# Mutating a nanobody against a helix-turn-helix protein

The target is a DNA-binding helix-turn-helix protein from Eggerthellaceae, or possibly one domain of it.

Target sequence: MAAHDEYYDDRKRLGMRVSRIRQAKGLSQSRFAMMLEMSRPTLNMIESGYDNFKINTLARIARGLGVEIEDLFKD

Starting nanobody, numbered sequentially along the chain: QVQLQESGGGLVQAGGSLRLSCAASGGISSILLLAWFRQAPGKAREFAAGIVIHNGETDYEDSVKGRFTISRDNAKNTMYLQMNSLKPEDTAVYYCAALYRVRTKSGTIRKLKMYWGKGTQVTVSS

Here is the predicted structure of the unmutated complex.
Amino acid sequence: MAAHDEYYDDRKRLGMRVSRIRQAKGLSQSRFAMMLEMSRPTLNMIESGYDNFKINTLARIARGLGVEIEDLFKD
Amino acid sequence: QVQLQESGGGLVQAGGSLRLSCAASGGISSILLLAWFRQAPGKAREFAAGIVIHNGETDYEDSVKGRFTISRDNAKNTMYLQMNSLKPEDTAVYYCAALYRVRTKSGTIRKLKMYWGKGTQVTVSS
């Protein structure tokens, strides 16, 4: 768990944004994780800001949601 | 504020190599990560390689892993993409991108923004 580094708040906001877009498109965590070829617990940790994700993971998420990567950073 | 300038693109035969450069200027201390994206004709822009500034951690899209190497020169604020064993499917416009932390006027809310360079063409002939 990476809750103590200076980037945690950024990851949490990003994770919440991913969750909002996923839900707006009617995708459950289980279904979306399957689409991304990752475990549901892994996706849940990303959406909650607890996983140290990489830019490649963000790009895969954006592609899976049908949005541009910068849309993950919008409020 | 952040400005990104790509260079090093060109025409190369399959199996060849190219080295792309991305020079960053302006609010450089606010950059969290740098990346290369590429866009092939008729396709969406896709991630190729990235580097996290504070710890140097790199990541690659599967199709380029082992052939492309991202690096940076902190003294010059320049990121590089060494592209080896090039294939025709690597033909694309390559964009340098920066994830940049911005502050509101009050300084209490931090936002992330992605900045893009203008791109440099890479063409790999068979």
């Amino acid at each position: 768990m990476a809750a103590h580094d200076e980037y945690y708040d950024d990851r949490k906001r990003l994770g919440m944004r991913v969750s909002r877009i996923r839900q707006a498109k009617g995708l459950s965590q289980s279904r979306f994780a399957m689409m991304l070829e990752m475990s549901r617990p892994t996706l849940n940790m990303i959406e909650s800001g607890y996983d140290n994700f990489k830019i490649n993971t963000l790009a895969r998420i954006a592609r899976g949601l049908g949005v541009e990567i910068e849309d993950l950073f919008k409020d | 504020q952040v400005q990104l300038q790509e260079s090093g693109g060109g025409l190369v035969q399959a199996g060849g190599s190219l080295r792309l450069s991305c020079a960053a200027s302006g609010g450089i201390s606010s950059i969290l990560l740098l990346a290369w994206f590429r866009q092939a004709p008729g396709k969406a822009r896709e991630f190729a390689a990235g580097i996290v500034i504070h710890n140097g951690e790199t990541d690659y899209e599967d199709s380029v892993k082992g052939r492309f190497t991202i690096s940076r020169d902190n003294a010059k604020n320049t990121m590089y993409l060494q592209m080896n064993s090039l294939k025709p499917e690597d033909t694309a416009v390559y964009y340098c991108a920066a994830l940049y932390r911005v502050r509101t006027k009050s300084g209490t809310i931090r936002k992330l923004k992605m900045y893009w360079g203008k791109g440099t063409q890479v063409t790999v002939s068979s």

All structures and binding effects described here are computed, not measured.

## 1. D59S/R110Y/K111R/L112A

In the binder's CDR2, D59 hydrogen-bonds to the backbone of target N56. In CDR3, the R110 backbone bonds to target R13, K111 forms a salt bridge with target D75, and L112 rests against target D10 and F73.

With all four replaced, the modelled interface deteriorates. The first three positions keep only packing or glancing contact, while A112 gives up D10 but gains a backbone hydrogen bond with F73. The pose shifts, and binder M114 and W116 lose packing. These losses probably outweigh the gains, though no single mutation can be blamed.

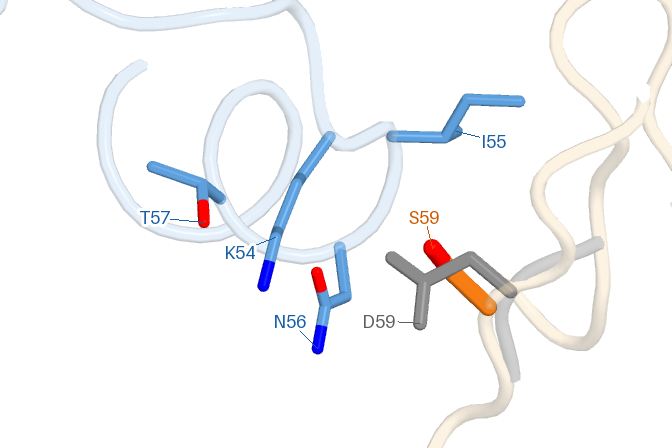
D59S near target K54, I55, N56 and T57, with the old side chain gray, the new one orange and target residues blue. Here and below, any dashes link polar atoms that lie close in one sampled model; some don't hold up in repeat predictions, and the text doesn't count them.

## 2. L112F

Only binder L112, which lies against target D10 and F73, changes here. Predicted affinity falls.

The phenylalanine keeps both contacts and reaches target R13. However, binder K111 loses its salt bridge, M114 leaves target F73, and W116 leaves target I69. The larger ring seems to make room at its neighbors' expense.

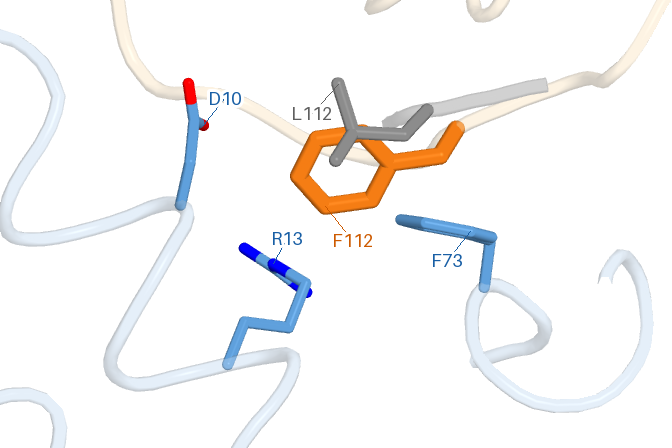
L112F with target D10, R13 and F73.

## 3. L33I/H54G/L99I/K111T

Binder L33 in CDR1 touches target I55, and H54 in CDR2 touches target Y7. In CDR3, L99 meets target F73 and K111 pairs with target D75. The prediction is essentially unchanged, so the parent sequence stays.

I33 adds target F53, and I99 adds target I55. Meanwhile G54 hardly reaches Y7, and T111 trades the salt bridge for a hydrogen bond. Gains and losses may be cancelling.

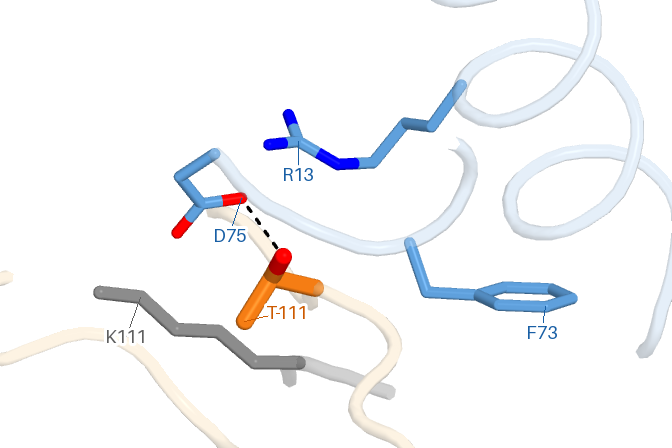
K111T with target R13, F73 and D75.

## 4. L99I

This variant isolates one of those mutations, at the binder leucine beside target F73. It comes out ahead in the prediction and becomes the parent sequence.

I99 touches both I55 and F73 of the target. Isoleucine is the same size as leucine but branches nearer the backbone, a shape that apparently suits the space between these two hydrophobic helix residues.

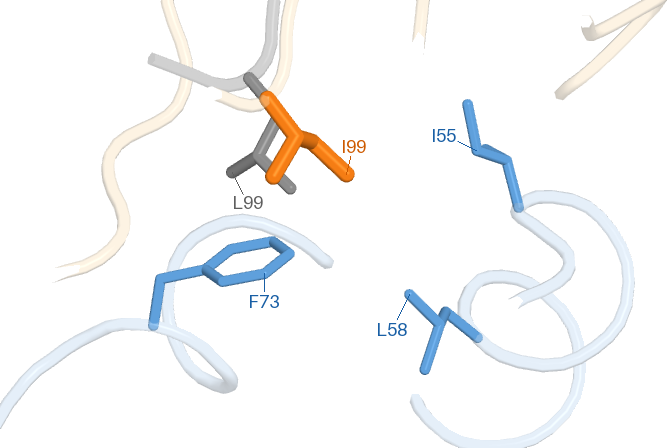
L99I with target I55, L58 and F73.

## 5. A35S/I99P/K111W/M114G

Binder A35 in CDR1 sits against target I55, and I99 spans target I55 and F73. K111 pairs with target D75, while M114 in CDR3 covers target I69 and F73. By the model, the variant is far less likely to bind.

No reliable pose emerges, so new contacts cannot be assigned. Three hydrophobic contacts are altered at once, and proline and glycine also change backbone flexibility. Any of these could contribute.

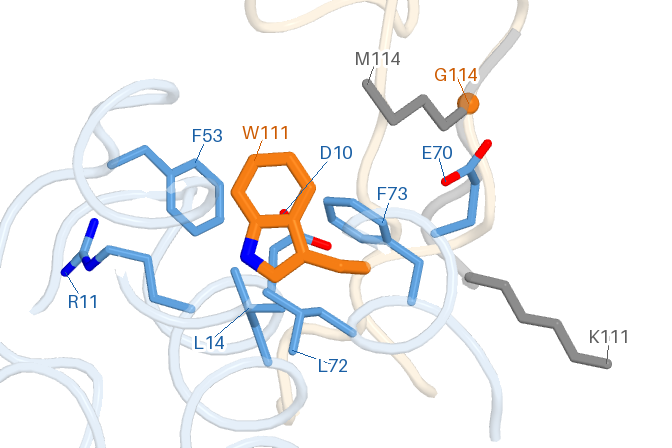
K111W/M114G laid onto the parent's pose, with target D10, L14, F53, E70 and F73.

## 6. R101G

Binder R101 in CDR3 engages the target's N-terminal helix through a salt bridge with D10, packing against Y7 and a hydrogen bond to the E6 backbone. Predicted affinity falls sharply.

The model cannot place this variant with confidence. Glycine removes all three side-chain interactions and may loosen the loop, which suggests that the arginine is an anchor.

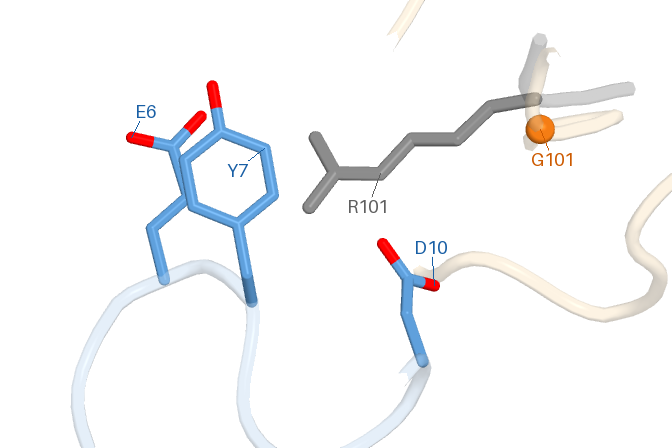
R101G with target E6, Y7 and D10.

## 7. L34S

Binder L34 in CDR1 only grazes target I55. The modelled interface holds steady, and the mutation is not kept.

S34 grazes I55 in the same way, and binder D59 picks up contact with target K54. This side chain appears to contribute little to the interface.

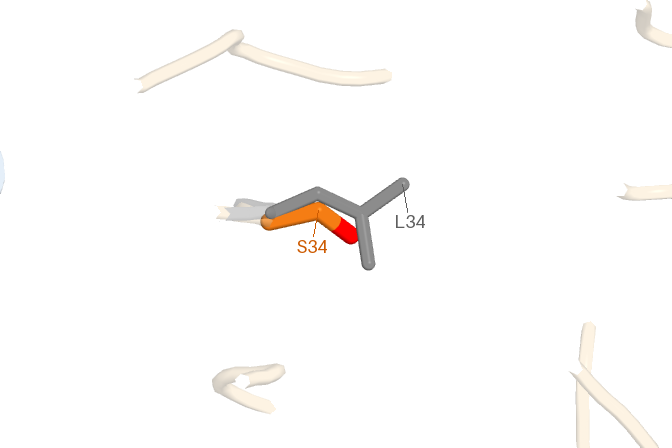
L34S, with no target residue close enough to be drawn.

## 8. L32P/L33Y/A35R/D59Q

In the binder's CDR1, L32 touches target Y7, L33 touches target F53 and I55, and A35 also meets I55. Binder D59 lies at the fringe of target K54 and N56. The variant comes out far behind in the prediction.

It has no dependable pose. Tyrosine and arginine may crowd the surface around I55, and proline may distort CDR1, but these effects cannot be separated.

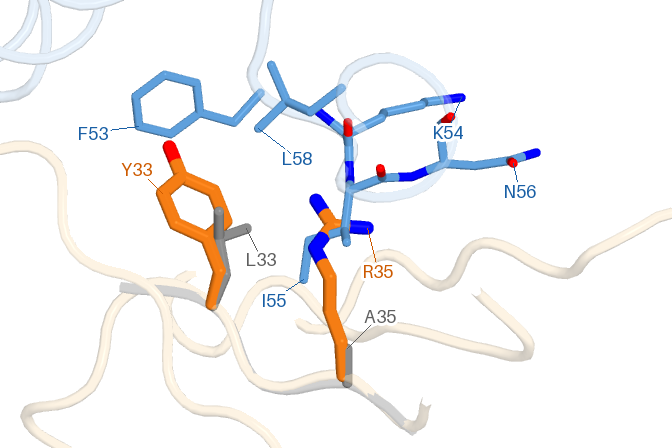
L33Y/A35R laid onto the parent's pose, with target F53, K54, I55, N56 and L58.

## 9. L32D

Binder L32, which leans on the ring of target Y7, becomes aspartate. The modelled interface deteriorates severely.

No convincing complex is predicted. A short, charged side chain is a poor substitute for leucine against an aromatic ring, and nearby target D10 may repel it.

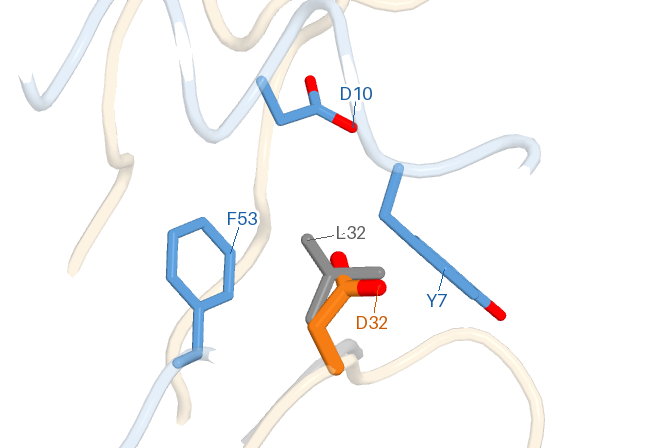
L32D laid onto the parent's pose, with target Y7, D10 and F53.

## 10. L34V/R101V/L112D/M114Y

Binder L34 skims target I55, and R101 holds target E6, Y7 and D10. Binder L112 now touches target D10, F53 and F73, and M114 covers target I69 and F73. Predicted affinity drops steeply.

The binder's placement is uncertain. Losing R101 could be enough, judging by variant 6, but D112 also brings a negative charge to a largely hydrophobic site beside an aspartate.

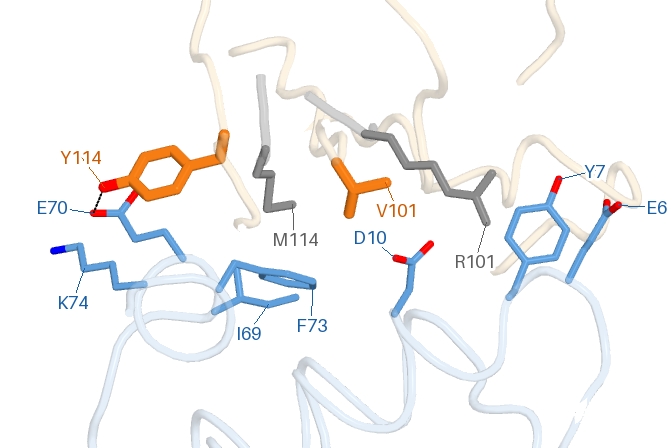
R101V/M114Y with target E6, Y7, D10, I69, E70 and F73.

## 11. D59S

In the current parent sequence, binder D59 makes only faint contact with target K54 and N56. With serine there, the design is less likely to bind, by the model.

S59 rests against N56, and framework F47 gains target A59, while framework F37 loses target I55. The contacts do not clearly explain the result, although the lost negative charge near K54 may matter.

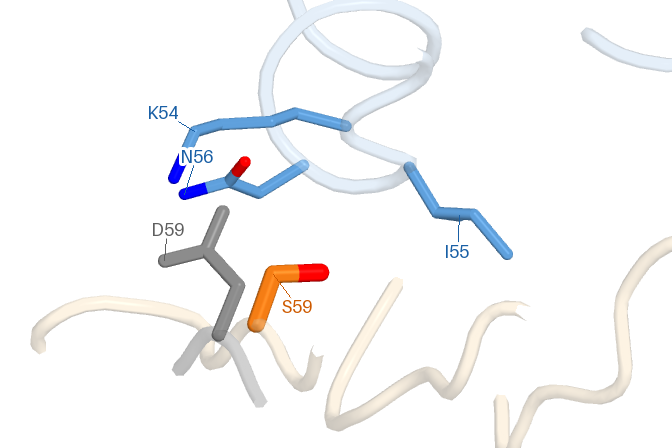
D59S with target K54, I55 and N56.

## 12. L32E

The binder leucine against target Y7 is replaced by glutamate. The variant comes out behind in the prediction.

E32 both touches Y7 and hydrogen-bonds to it, but binder L33 loses target F53, and A35 and F37 lose target I55. Its extra length may let glutamate fit better than aspartate, yet the new bond does not appear to repay the lost packing.

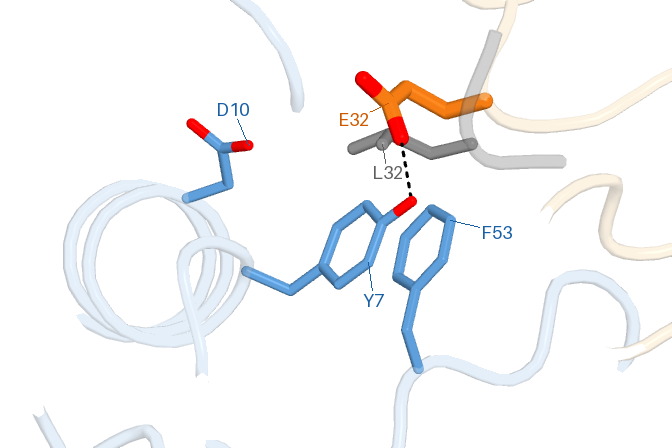
L32E with target Y7, D10 and F53.

## 13. L33M/A35N/D59Y/L112I

Binder L33 and A35 both meet target I55, with L33 also on target F53. Binder D59 brushes target K54 and N56, and L112 contacts target D10, F53 and F73. By the model, binding becomes much less likely.

The pose is too uncertain to read. As in variants 5 and 8, a more polar residue replaces A35, so that position may need to stay small and nonpolar. It is never changed alone, however.

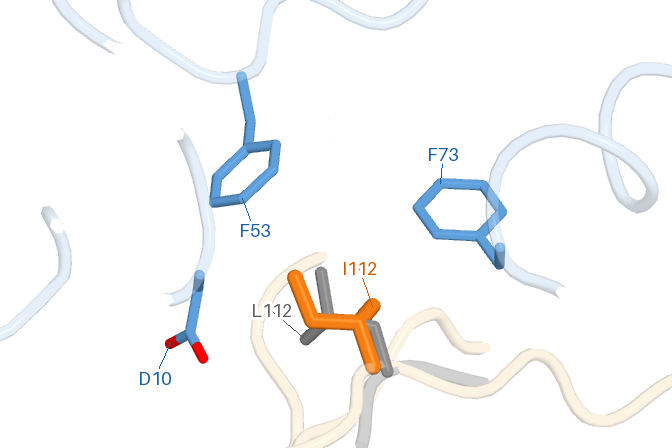
L112I with target D10, F53 and F73.

## 14. R101T

Threonine replaces the binder arginine that reaches target E6, Y7 and D10. Predicted affinity falls.

T101 makes no lasting contact, although binder R110 takes over the hydrogen bond to the E6 backbone. That substitution, or a stiffer loop, may explain why threonine costs less than glycine. Neither can form the salt bridge with D10.

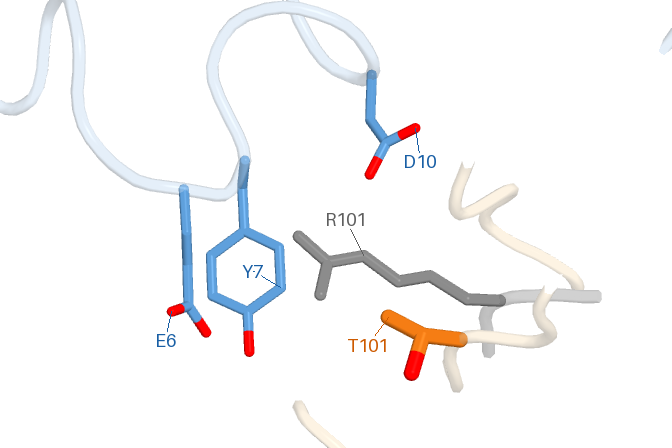
R101T with target E6, Y7 and D10.

## 15. V52W

Binder V52 in CDR2 is just within reach of target F53. With tryptophan in its place, the modelled interface deteriorates.

W52 hydrogen-bonds to the F53 backbone, and binder L32, F47 and D59 gain contacts. However, binder L33 leaves F53, and A35 and F37 leave target I55. As in variant 12, the cost probably lies in disturbed packing around I55.

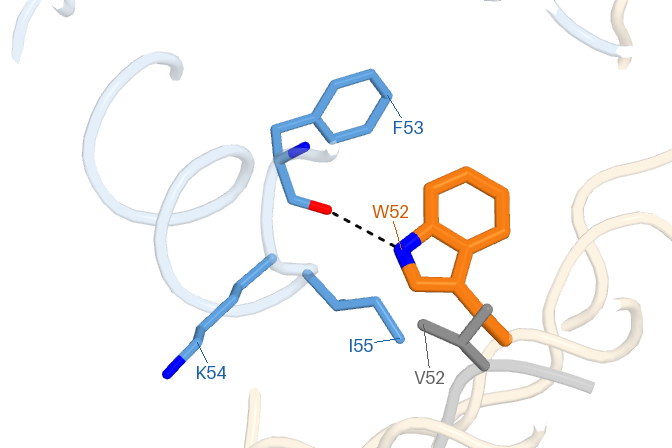
V52W with target F53, K54 and I55.

## 16. L33E/E57D/K111I/M114L

Binder L33 lies on target F53 and I55, while E57 in CDR2 has no stable partner. Binder K111 pairs with target D75, and M114 covers target I69 and F73. Predicted affinity rises, and this variant becomes the parent sequence.

E33 lies against target K54 and I55 and hydrogen-bonds to the I55 backbone, while D57 just reaches K54. I111 exchanges the salt bridge for packing on target R13, and L114 adds target E70 to the methionine's contacts. Binder D59 now hydrogen-bonds to target N56, and F37 and V52 gain packing. Binder L32 and H54 release target Y7, and R101 loses its bond to E6.

Acidic residues beside K54 and a snugger fit at position 114 are plausible benefits, but the credit belongs to the four mutations together.

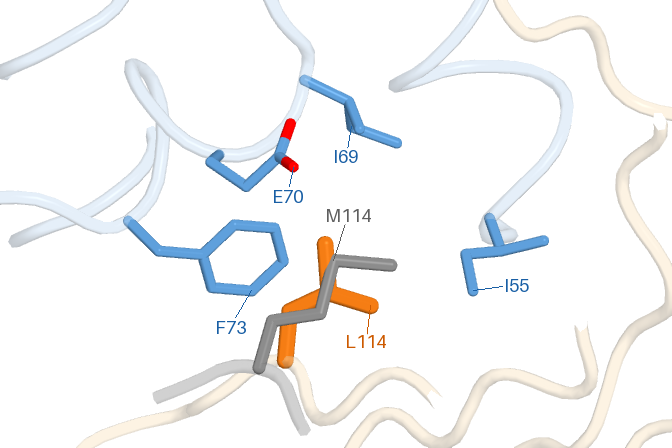
M114L with target I55, I69, E70 and F73.

## 17. E33I/D59S/R110Y/L114A

Binder E33 holds target K54 and I55, and D59 bonds to target N56. Binder R110 rests on target E6, and L114 spans target I69, E70 and F73. The variant falls far behind in the prediction.

No trustworthy pose remains. Two acidic hydrogen-bonding groups disappear, and alanine probably leaves a gap over I69 and F73. D59S is unfavorable alone in variant 11, but its share here is unknown.

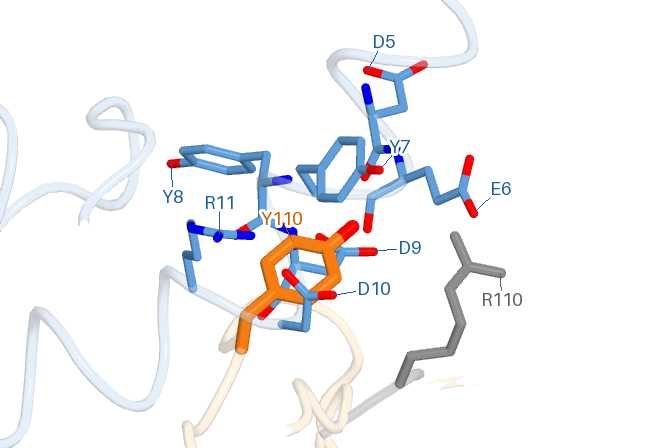
R110Y laid onto the parent's pose, with target E6, Y7, D9, D10 and R11.

## 18. I28T/E33L/N55D/K105R

Binder I28 in CDR1, N55 in CDR2 and K105 in CDR3 have no consistent target contacts. Binder E33 touches target K54 and bonds to the backbone of target I55. The modelled interface deteriorates greatly.

L33 still touches I55 but loses K54 and the hydrogen bond. Binder L32 returns to target Y7 and R101 to target E6, while F37, V52 and R110 lose contacts. The other three new residues stay clear of the target, making E33L the likeliest cause, though indirect effects cannot be excluded.

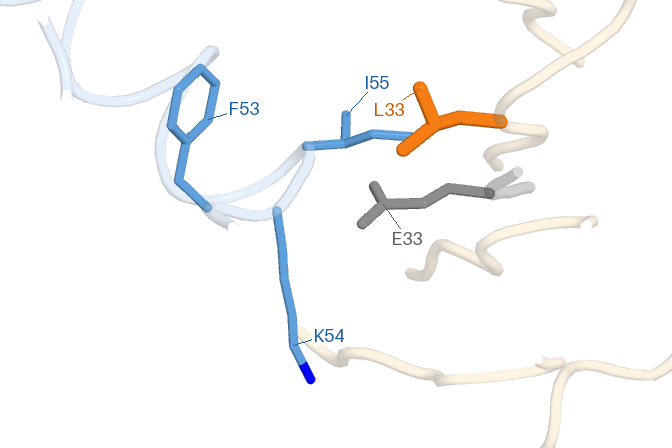
E33L with target F53, K54 and I55.

## What the predictions favor

The best design is variant 16, which carries L33E/E57D/L99I/K111I/M114L. It comes out far ahead of the starting nanobody in the prediction, with a moderately confident interface.

Final sequence: QVQLQESGGGLVQAGGSLRLSCAASGGISSILELAWFRQAPGKAREFAAGIVIHNGDTDYEDSVKGRFTISRDNAKNTMYLQMNSLKPEDTAVYYCAAIYRVRTKSGTIRILKLYWGKGTQVTVSS

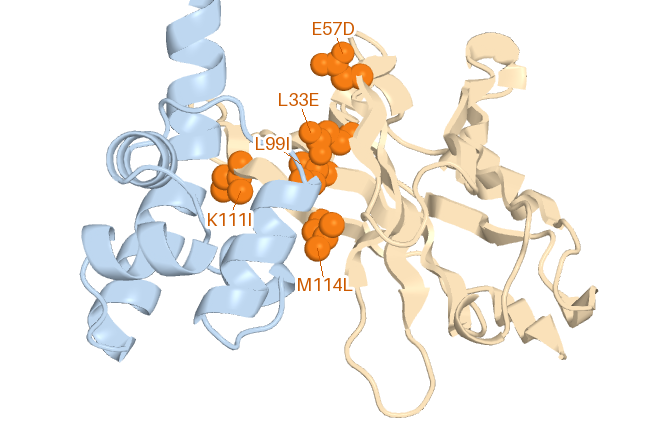
The final complex, with the target pale blue, the binder pale orange and side chains that differ from the start as orange spheres.

The predictions favor well-fitted hydrophobic side chains over target I55, I69 and F73. Binder A35 and framework F37 and F47 surround I55, and I99 links it to F73. Binder L112 and L114 also cover F73, while framework W116 lies on I69 and hydrogen-bonds to E70. Of the retained mutations, only L99I is shown to help on its own.

Around this patch, the model prefers complementary polar groups: arginine at binder position 101 for target D10, aspartate at 59 for target N56, and probably glutamate at 33 beside target K54 and the I55 backbone. The salt bridge to target D75 appears dispensable.

The predictions argue against shortening R101, placing an acid at binder position 32, or introducing large rings at 52 or 112. A new contact tends not to pay when it displaces existing packing on target I55 or F73.